# Fitting a helical minibinder to a hydrolase surface

A surface that mixes aromatic and aliphatic side chains with charged and polar ones poses a double problem: a binder must cover the oily patches without leaving polar groups buried and unpaired. Here that surface belongs to L-2-amino-thiazoline-4-carboxylic acid hydrolase from Prolixibacteraceae, and the binder has 88 residues.

Target sequence, possibly one domain of the enzyme: MKQNQIEKLGRRQFLSKSFIVGTSCCLGCNAIFPNIGLANESQQTISFHDRISKNTGMTYDQVFAFAYRDAILPQLIELSNELGRDKLIGMLKKATDKVCSQPDYESRLSSTMPKEFWSNVLDIQVLENTASTRIYKITNCLWAKVFREAKAEDIGYALVCYGDYAIAKTNNKTLERDKTLMQGNDCCMLKWTKSG

Starting binder: MKKKSSPFREAFERFRKTFRIFMRIAKKYLGDDDAEIIMEAFEDYLEVLENIAENPENIDVEDILVLLEFAEFYVIFFNLVFLANGGS

Modelled complex:
Amino acid sequence: MKQNQIEKLGRRQFLSKSFIVGTSCCLGCNAIFPNIGLANESQQTISFHDRISKNTGMTYDQVFAFAYRDAILPQLIELSNELGRDKLIGMLKKATDKVCSQPDYESRLSSTMPKEFWSNVLDIQVLENTASTRIYKITNCLWAKVFREAKAEDIGYALVCYGDYAIAKTNNKTLERDKTLMQGNDCCMLKWTKSG
Amino acid sequence: MKKKSSPFREAFERFRKTFRIFMRIAKKYLGDDDAEIIMEAFEDYLEVLENIAENPENIDVEDILVLLEFAEFYVIFFNLVFLANGGS
């Protein structure tokens, strides 16, 4: 029992060490995309898309949706049915707080994910970039597309968007965000301010 | 006493089938030995999640962390191993 559980914990730590939930992706910008703020995204998505299509016969949107729609999201929906929707959402936020409070969370995420991932998942515009303030506008987000199509935007917010607040707290930053694509608005508007 | 099939278990079975397809494609980048280790870890996580789901009223934040680690695993392998192929 204890040795068997230790083996399972070792495998669990391996998977946890390898990846941090995409909850920081709507953040993403002070630590994950330090240089994205100077211009709109390049056309790198065309080259990445062509490689994906050549290897799989699928578009990147289809590949991304496959990971969430066919793998993770059905589990979360059934848990919400068994636990109650509000209870699941509360537990997701608490789990996100635990993950995002780890030291070097943003550094690990940016070093683990390829640059092409972010530019395929998010369309980000930088509206302001000063020493103390960053303002980002996100006009497309694959997480929002997948979760809203599944009528699970409340779960998607708790899993993905909420992480931005958790990371802000851990890094002594303030996040003001009135709009999100996940909630049905036409963009996400994020204002990051360094706490003093 | 005995649960034959529930929506939760059916979702797990779809998940298991989907992951096997994903791993078959990703195996090109992992090699056979590493792919087997990852598949075994995946099945261990599914077993833990299935046991957790047997008593859903007892699910806590640690159980949710297992699911989030699972989701992270998928996104990493889906994007790093499967999609970031540099060769043509």

Every structure and binding outcome here comes from computational prediction, not measurement. Each mutant is made from, and compared with, the best design so far, called the incumbent.

## V75L and F78A

Together, V75L and F78A leave predicted affinity about unchanged. On binder helix 3, Leu75 keeps target Phe117 and exchanges Tyr68 for Ala67. Ala78 only grazes the target patch of Val63, Phe66 and Ala67 that phenylalanine covers. The contacts do not explain why this loss is tolerated. The starting design stays.

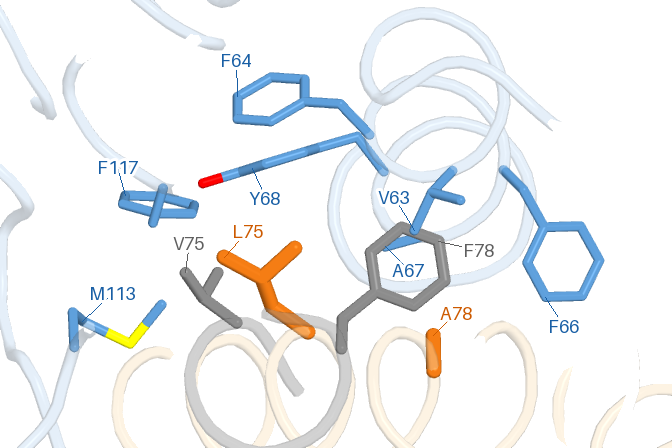
V75L and F78A, with old side chains gray and new ones orange, beside target Val63, Phe66, Ala67 and Phe117 in blue. Dashes in these pictures mark polar contacts in a single prediction; a bond that most other predictions lack is treated as absent in the text.

## I38L and L83V

The predicted effect of I38L with L83V is neutral, and neither is kept. Binder position 38, on helix 2, has no lasting target contact in either form. At 83, the shorter valine retains target Phe48 but loses Ile52 and Tyr60.

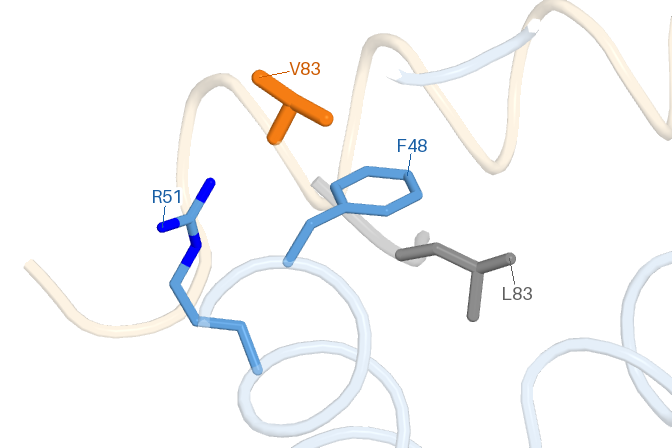
L83V near target Phe48 and Arg51, with the old binder overlaid on the new pose.

## F8L and I37E

The mutant carrying F8L and I37E comes out far ahead in the prediction and becomes the incumbent. On binder helix 1, Leu8 meets target Glu78 and Leu79, just as phenylalanine does. Glu37 brushes target Arg12, whereas isoleucine has no steady partner. Elsewhere, binder Ala11, Phe82 and Leu83 gain target Gln75, Ile52 and Pro114, respectively. Leucine may let the helix seat better, and glutamate may complement the nearby positive charge, but neither substitution is tested alone.

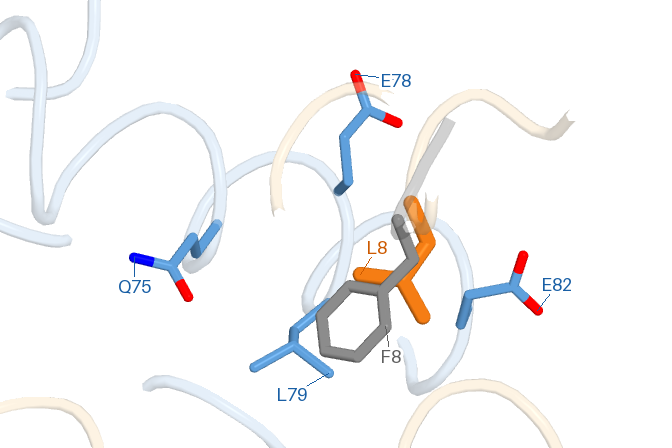
F8L beside target Gln75, Glu78, Leu79 and Glu82.

## A11L and F82A

Combining A11L with F82A is expected to reduce affinity, so the incumbent stands. Binder Leu11 keeps target Pro74 and Glu78 but loses Gln75. Binder Ala82 keeps target Ile52, trades Thr56 for Phe48 and adds a backbone hydrogen bond to Arg51. A salt bridge from binder Arg14 to target Asp70 disappears, perhaps because the bulkier leucine displaces helix 1.

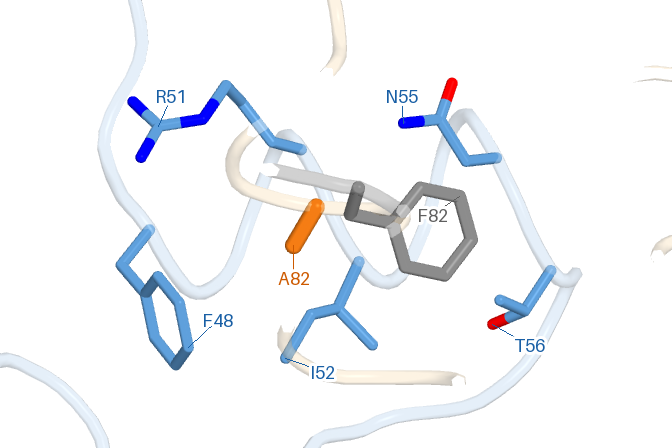
F82A among target Phe48, Arg51, Ile52 and Thr56.

## L67F, L68R and F82A

For L67F, L68R and F82A together, the predicted effect is positive, and all three are carried forward. On binder helix 3, Phe67 rests against target Gln75, Leu76 and Leu79, which leucine scarcely reaches. Arg68 gives up target Leu92 but keeps Leu159 and hydrogen-bonds to its backbone, a role suited to a long chain with a polar tip.

Ala82 repeats its contacts from the previous mutant, so that setback need not reflect alanine itself. The binder also shifts, adding helix 1 contacts with target Thr56, Phe66 and Asp70. No single substitution can take the credit.

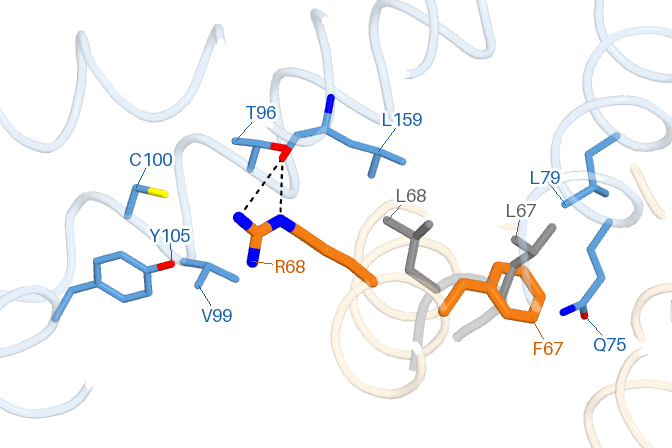
L67F and L68R with target Gln75, Leu79, Tyr105 and Leu159.

## N79H

N79H draws level in the prediction and is not adopted. Like the binder's asparagine, histidine hydrogen-bonds to target Tyr60 and lies against Pro114 and Phe117; it also reaches Phe48. Preserving the polar link may make the two interchangeable.

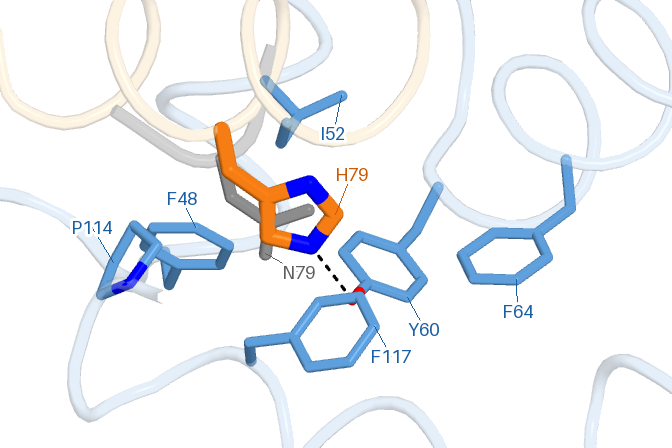
N79H beside target Phe48, Tyr60, Pro114 and Phe117.

## L30F, R68P and Y74F

With L30F, R68P and Y74F, the mutant falls far behind in the prediction and is discarded. Binder position 30 loses target Phe33, position 74 loses target Ala71, and the binder moves. Pro68 still touches target Leu159 but lacks arginine's hydrogen bond. Proline also tends to disrupt helices, making it a plausible, unproven cause.

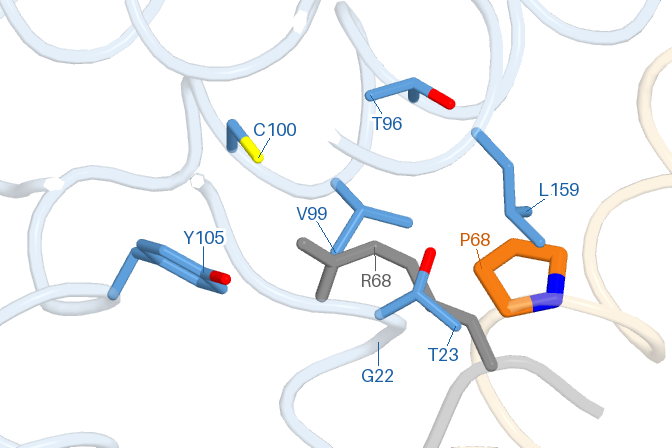
R68P near target Thr96, Val99, Tyr105 and Leu159.

## I76L

No appreciable change is predicted for I76L, and isoleucine stays. Both isomers lie against target Thr112 and Met113, suggesting that branching matters little at this helix 3 position.

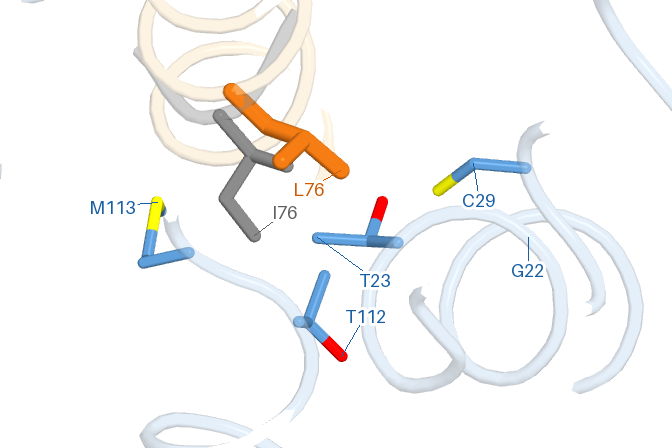
I76L beside target Thr112 and Met113.

## T18F, A82S and L83N

The predicted effect of T18F, A82S and L83N is strongly negative, so none is retained. Binder Phe18 keeps target Phe66 and Asp70 but loses Ala71. Ser82 loses target Ile52 and the backbone bond to Arg51. Asn83 bonds to that arginine but gives up leucine's packing with target Leu38 and Pro114. Polar groups may suit this largely oily patch poorly, although the simultaneous substitutions and altered pose obscure the cause.

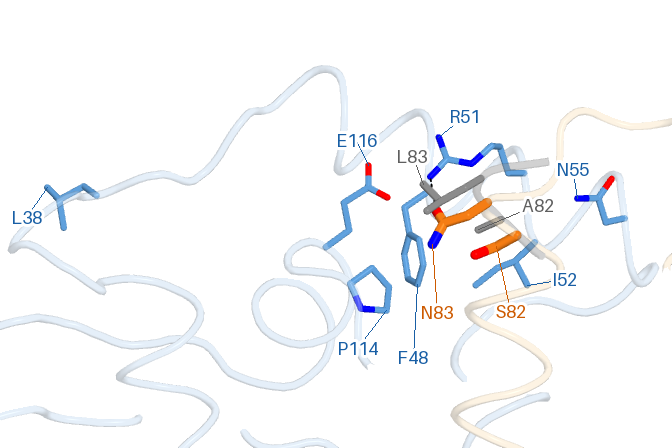
A82S and L83N among target Leu38, Phe48, Arg51, Ile52 and Pro114.

## A84V

A84V is expected to leave affinity much as it is, and the incumbent remains. In the binder's terminal loop, alanine's backbone hydrogen bond to target Asn55 gives way to a glancing contact, so that bond appears dispensable here.

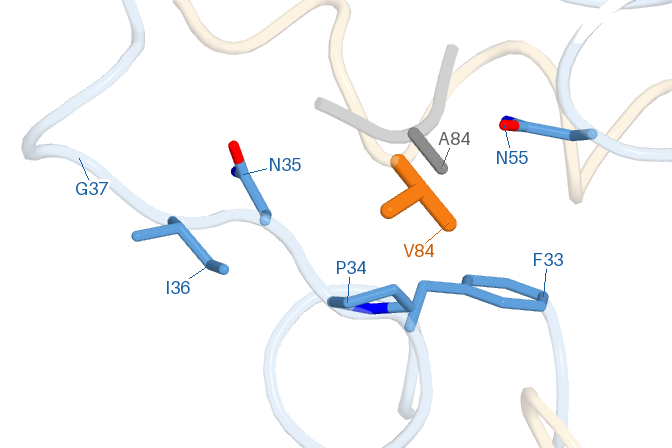
A84V near target Phe33, Asn35 and Asn55.

## Y74I

Y74I comes out behind in the prediction and is set aside. Binder Tyr74 spans target Phe66, Ala67 and Ala71, whereas isoleucine reaches only the first two. The binder repositions and helix 1 contacts rearrange, suggesting that tyrosine's reach helps seat it.

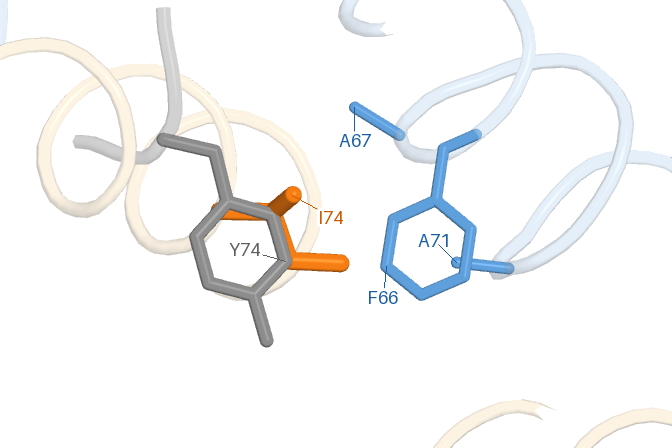
Y74I against target Phe66, Ala67 and Ala71.

## F12V and A84S

Pairing F12V with A84S has a negative predicted effect, and both are dropped. On binder helix 1, valine hardly reaches target Gln75, against which phenylalanine rests. Position 84 switches its backbone hydrogen bond from target Asn55 to Arg51 as the pose changes. Since A84V loses the Asn55 bond harmlessly, reduced bulk at 12 is a reasonable suspect, though not an isolated one.

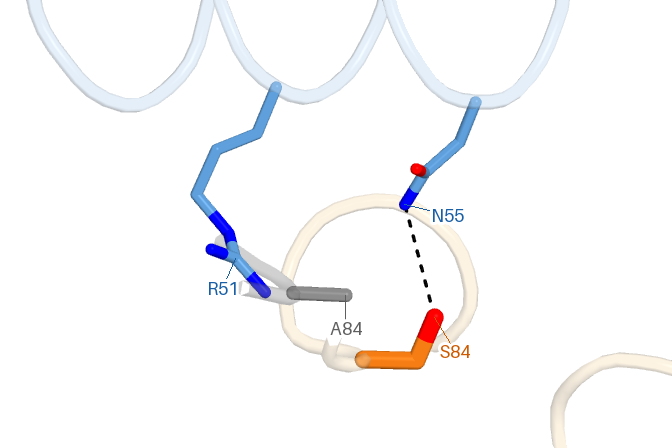
A84S near target Arg51 and Asn55, with the old binder overlaid on the new pose.

## E69D and I76A

The E69D and I76A mutant roughly ties with the incumbent in the prediction and does not replace it. Binder position 69 exchanges a faint contact with target Val99 for packing against Phe19, while Ala76 loses target Thr112 and Met113. Either those contacts contribute little or the substitutions offset each other.

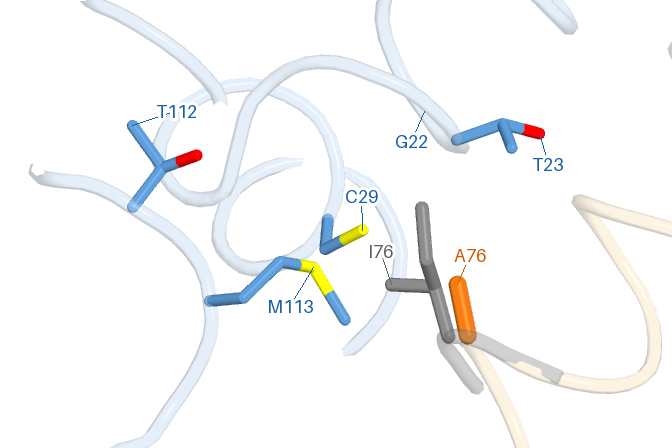
I76A with target Thr112 and Met113.

## F70I

F70I is expected to enhance affinity and yields a new incumbent. Binder Phe70 lies against target Leu15 and Phe19, while isoleucine engages Ile72 instead. On binder helix 2, Leu49 gains a backbone hydrogen bond to target Gln75, and Ile52 meets target Leu79. The compact side chain may allow a closer fit that outweighs losses such as the salt bridge from binder Glu47 to target Arg11.

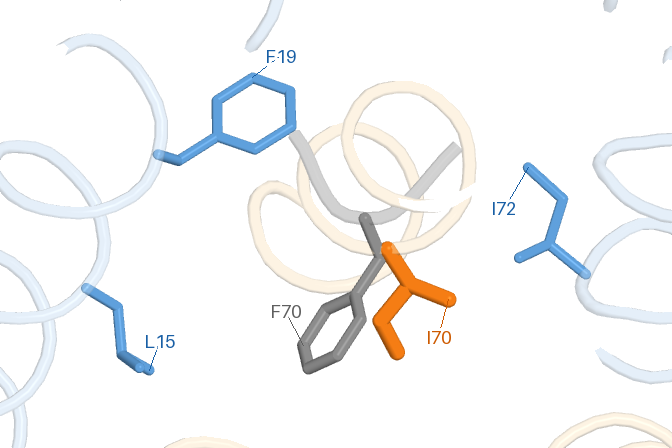
F70I among target Leu15, Phe19 and Ile72.

## I76F

For I76F the predicted effect is neutral, so the binder keeps isoleucine. The ring retains target Thr112 and Met113 and adds Phe19 and Phe33. Taken with the leucine and alanine mutants, this suggests a tolerant position where extra contact earns little.

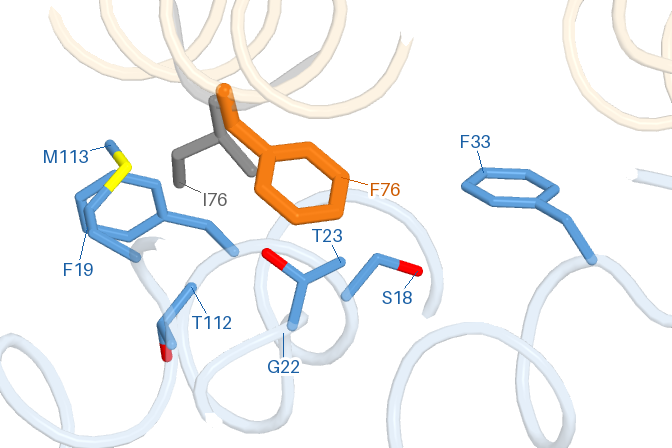
I76F with target Phe19, Phe33, Thr112 and Met113.

## Y74I in the Ile70 background

Y74I, now alongside Ile70, is again expected to reduce affinity, and tyrosine stays. Isoleucine keeps target Phe66 and Ala67 but loses Ala71, and the binder shifts. The same result in two backgrounds strengthens the inference that tyrosine's reach matters.

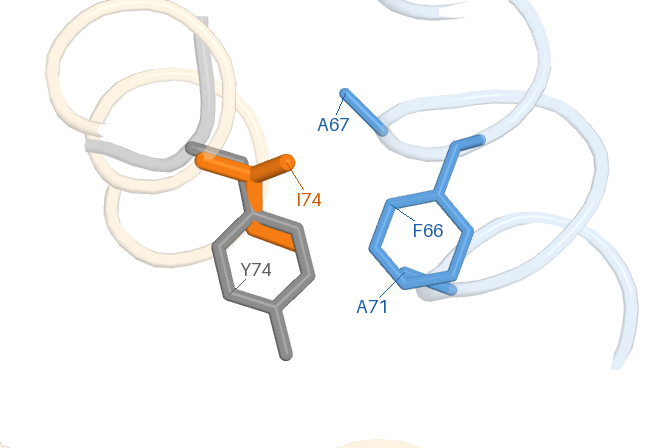
Y74I beside target Phe66, Ala67 and Ala71.

## What the target asks of a binder

The best design carries F8L, I37E, L67F, L68R, F70I and F82A, and comes out far ahead of the start in the prediction, with a confidently modelled interface.

Final binder: MKKKSSPLREAFERFRKTFRIFMRIAKKYLGDDDAEEIMEAFEDYLEVLENIAENPENIDVEDILVFREIAEFYVIFFNLVALANGGS

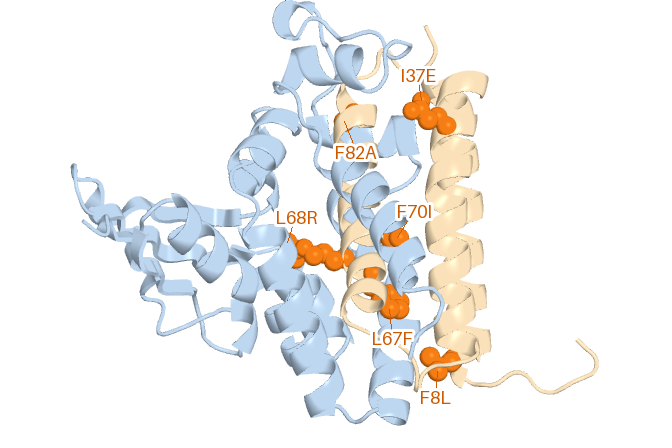
The final complex, with the target pale blue, the binder pale orange and side chains that differ from the start as orange spheres.

The predictions favor a mostly hydrophobic helix 3 as the core of the interface, supported by helix 1. Single substitutions give the clearest preferences: isoleucine over phenylalanine at binder position 70, against target Ile72, and tyrosine over isoleucine at 74, across target Phe66, Ala67 and Ala71.

Other preferences rest on combinations. Binder Leu8 and Glu37 are favored as a pair. Also favored together are an aromatic ring at 67 against target Gln75 and Leu76, a long hydrogen-bond donor at 68 reaching target Tyr105 and the Leu159 backbone, and a small nonpolar residue at 82 beside target Phe48 and Ile52. Binder position 79 accepts asparagine or histidine as a partner for target Tyr60, and 76 tolerates varied nonpolar sizes.

The predictions disfavor combinations that put proline at binder position 68, polar residues at 82 and 83, leucine at 11 or valine at 12, though none of these is tested alone.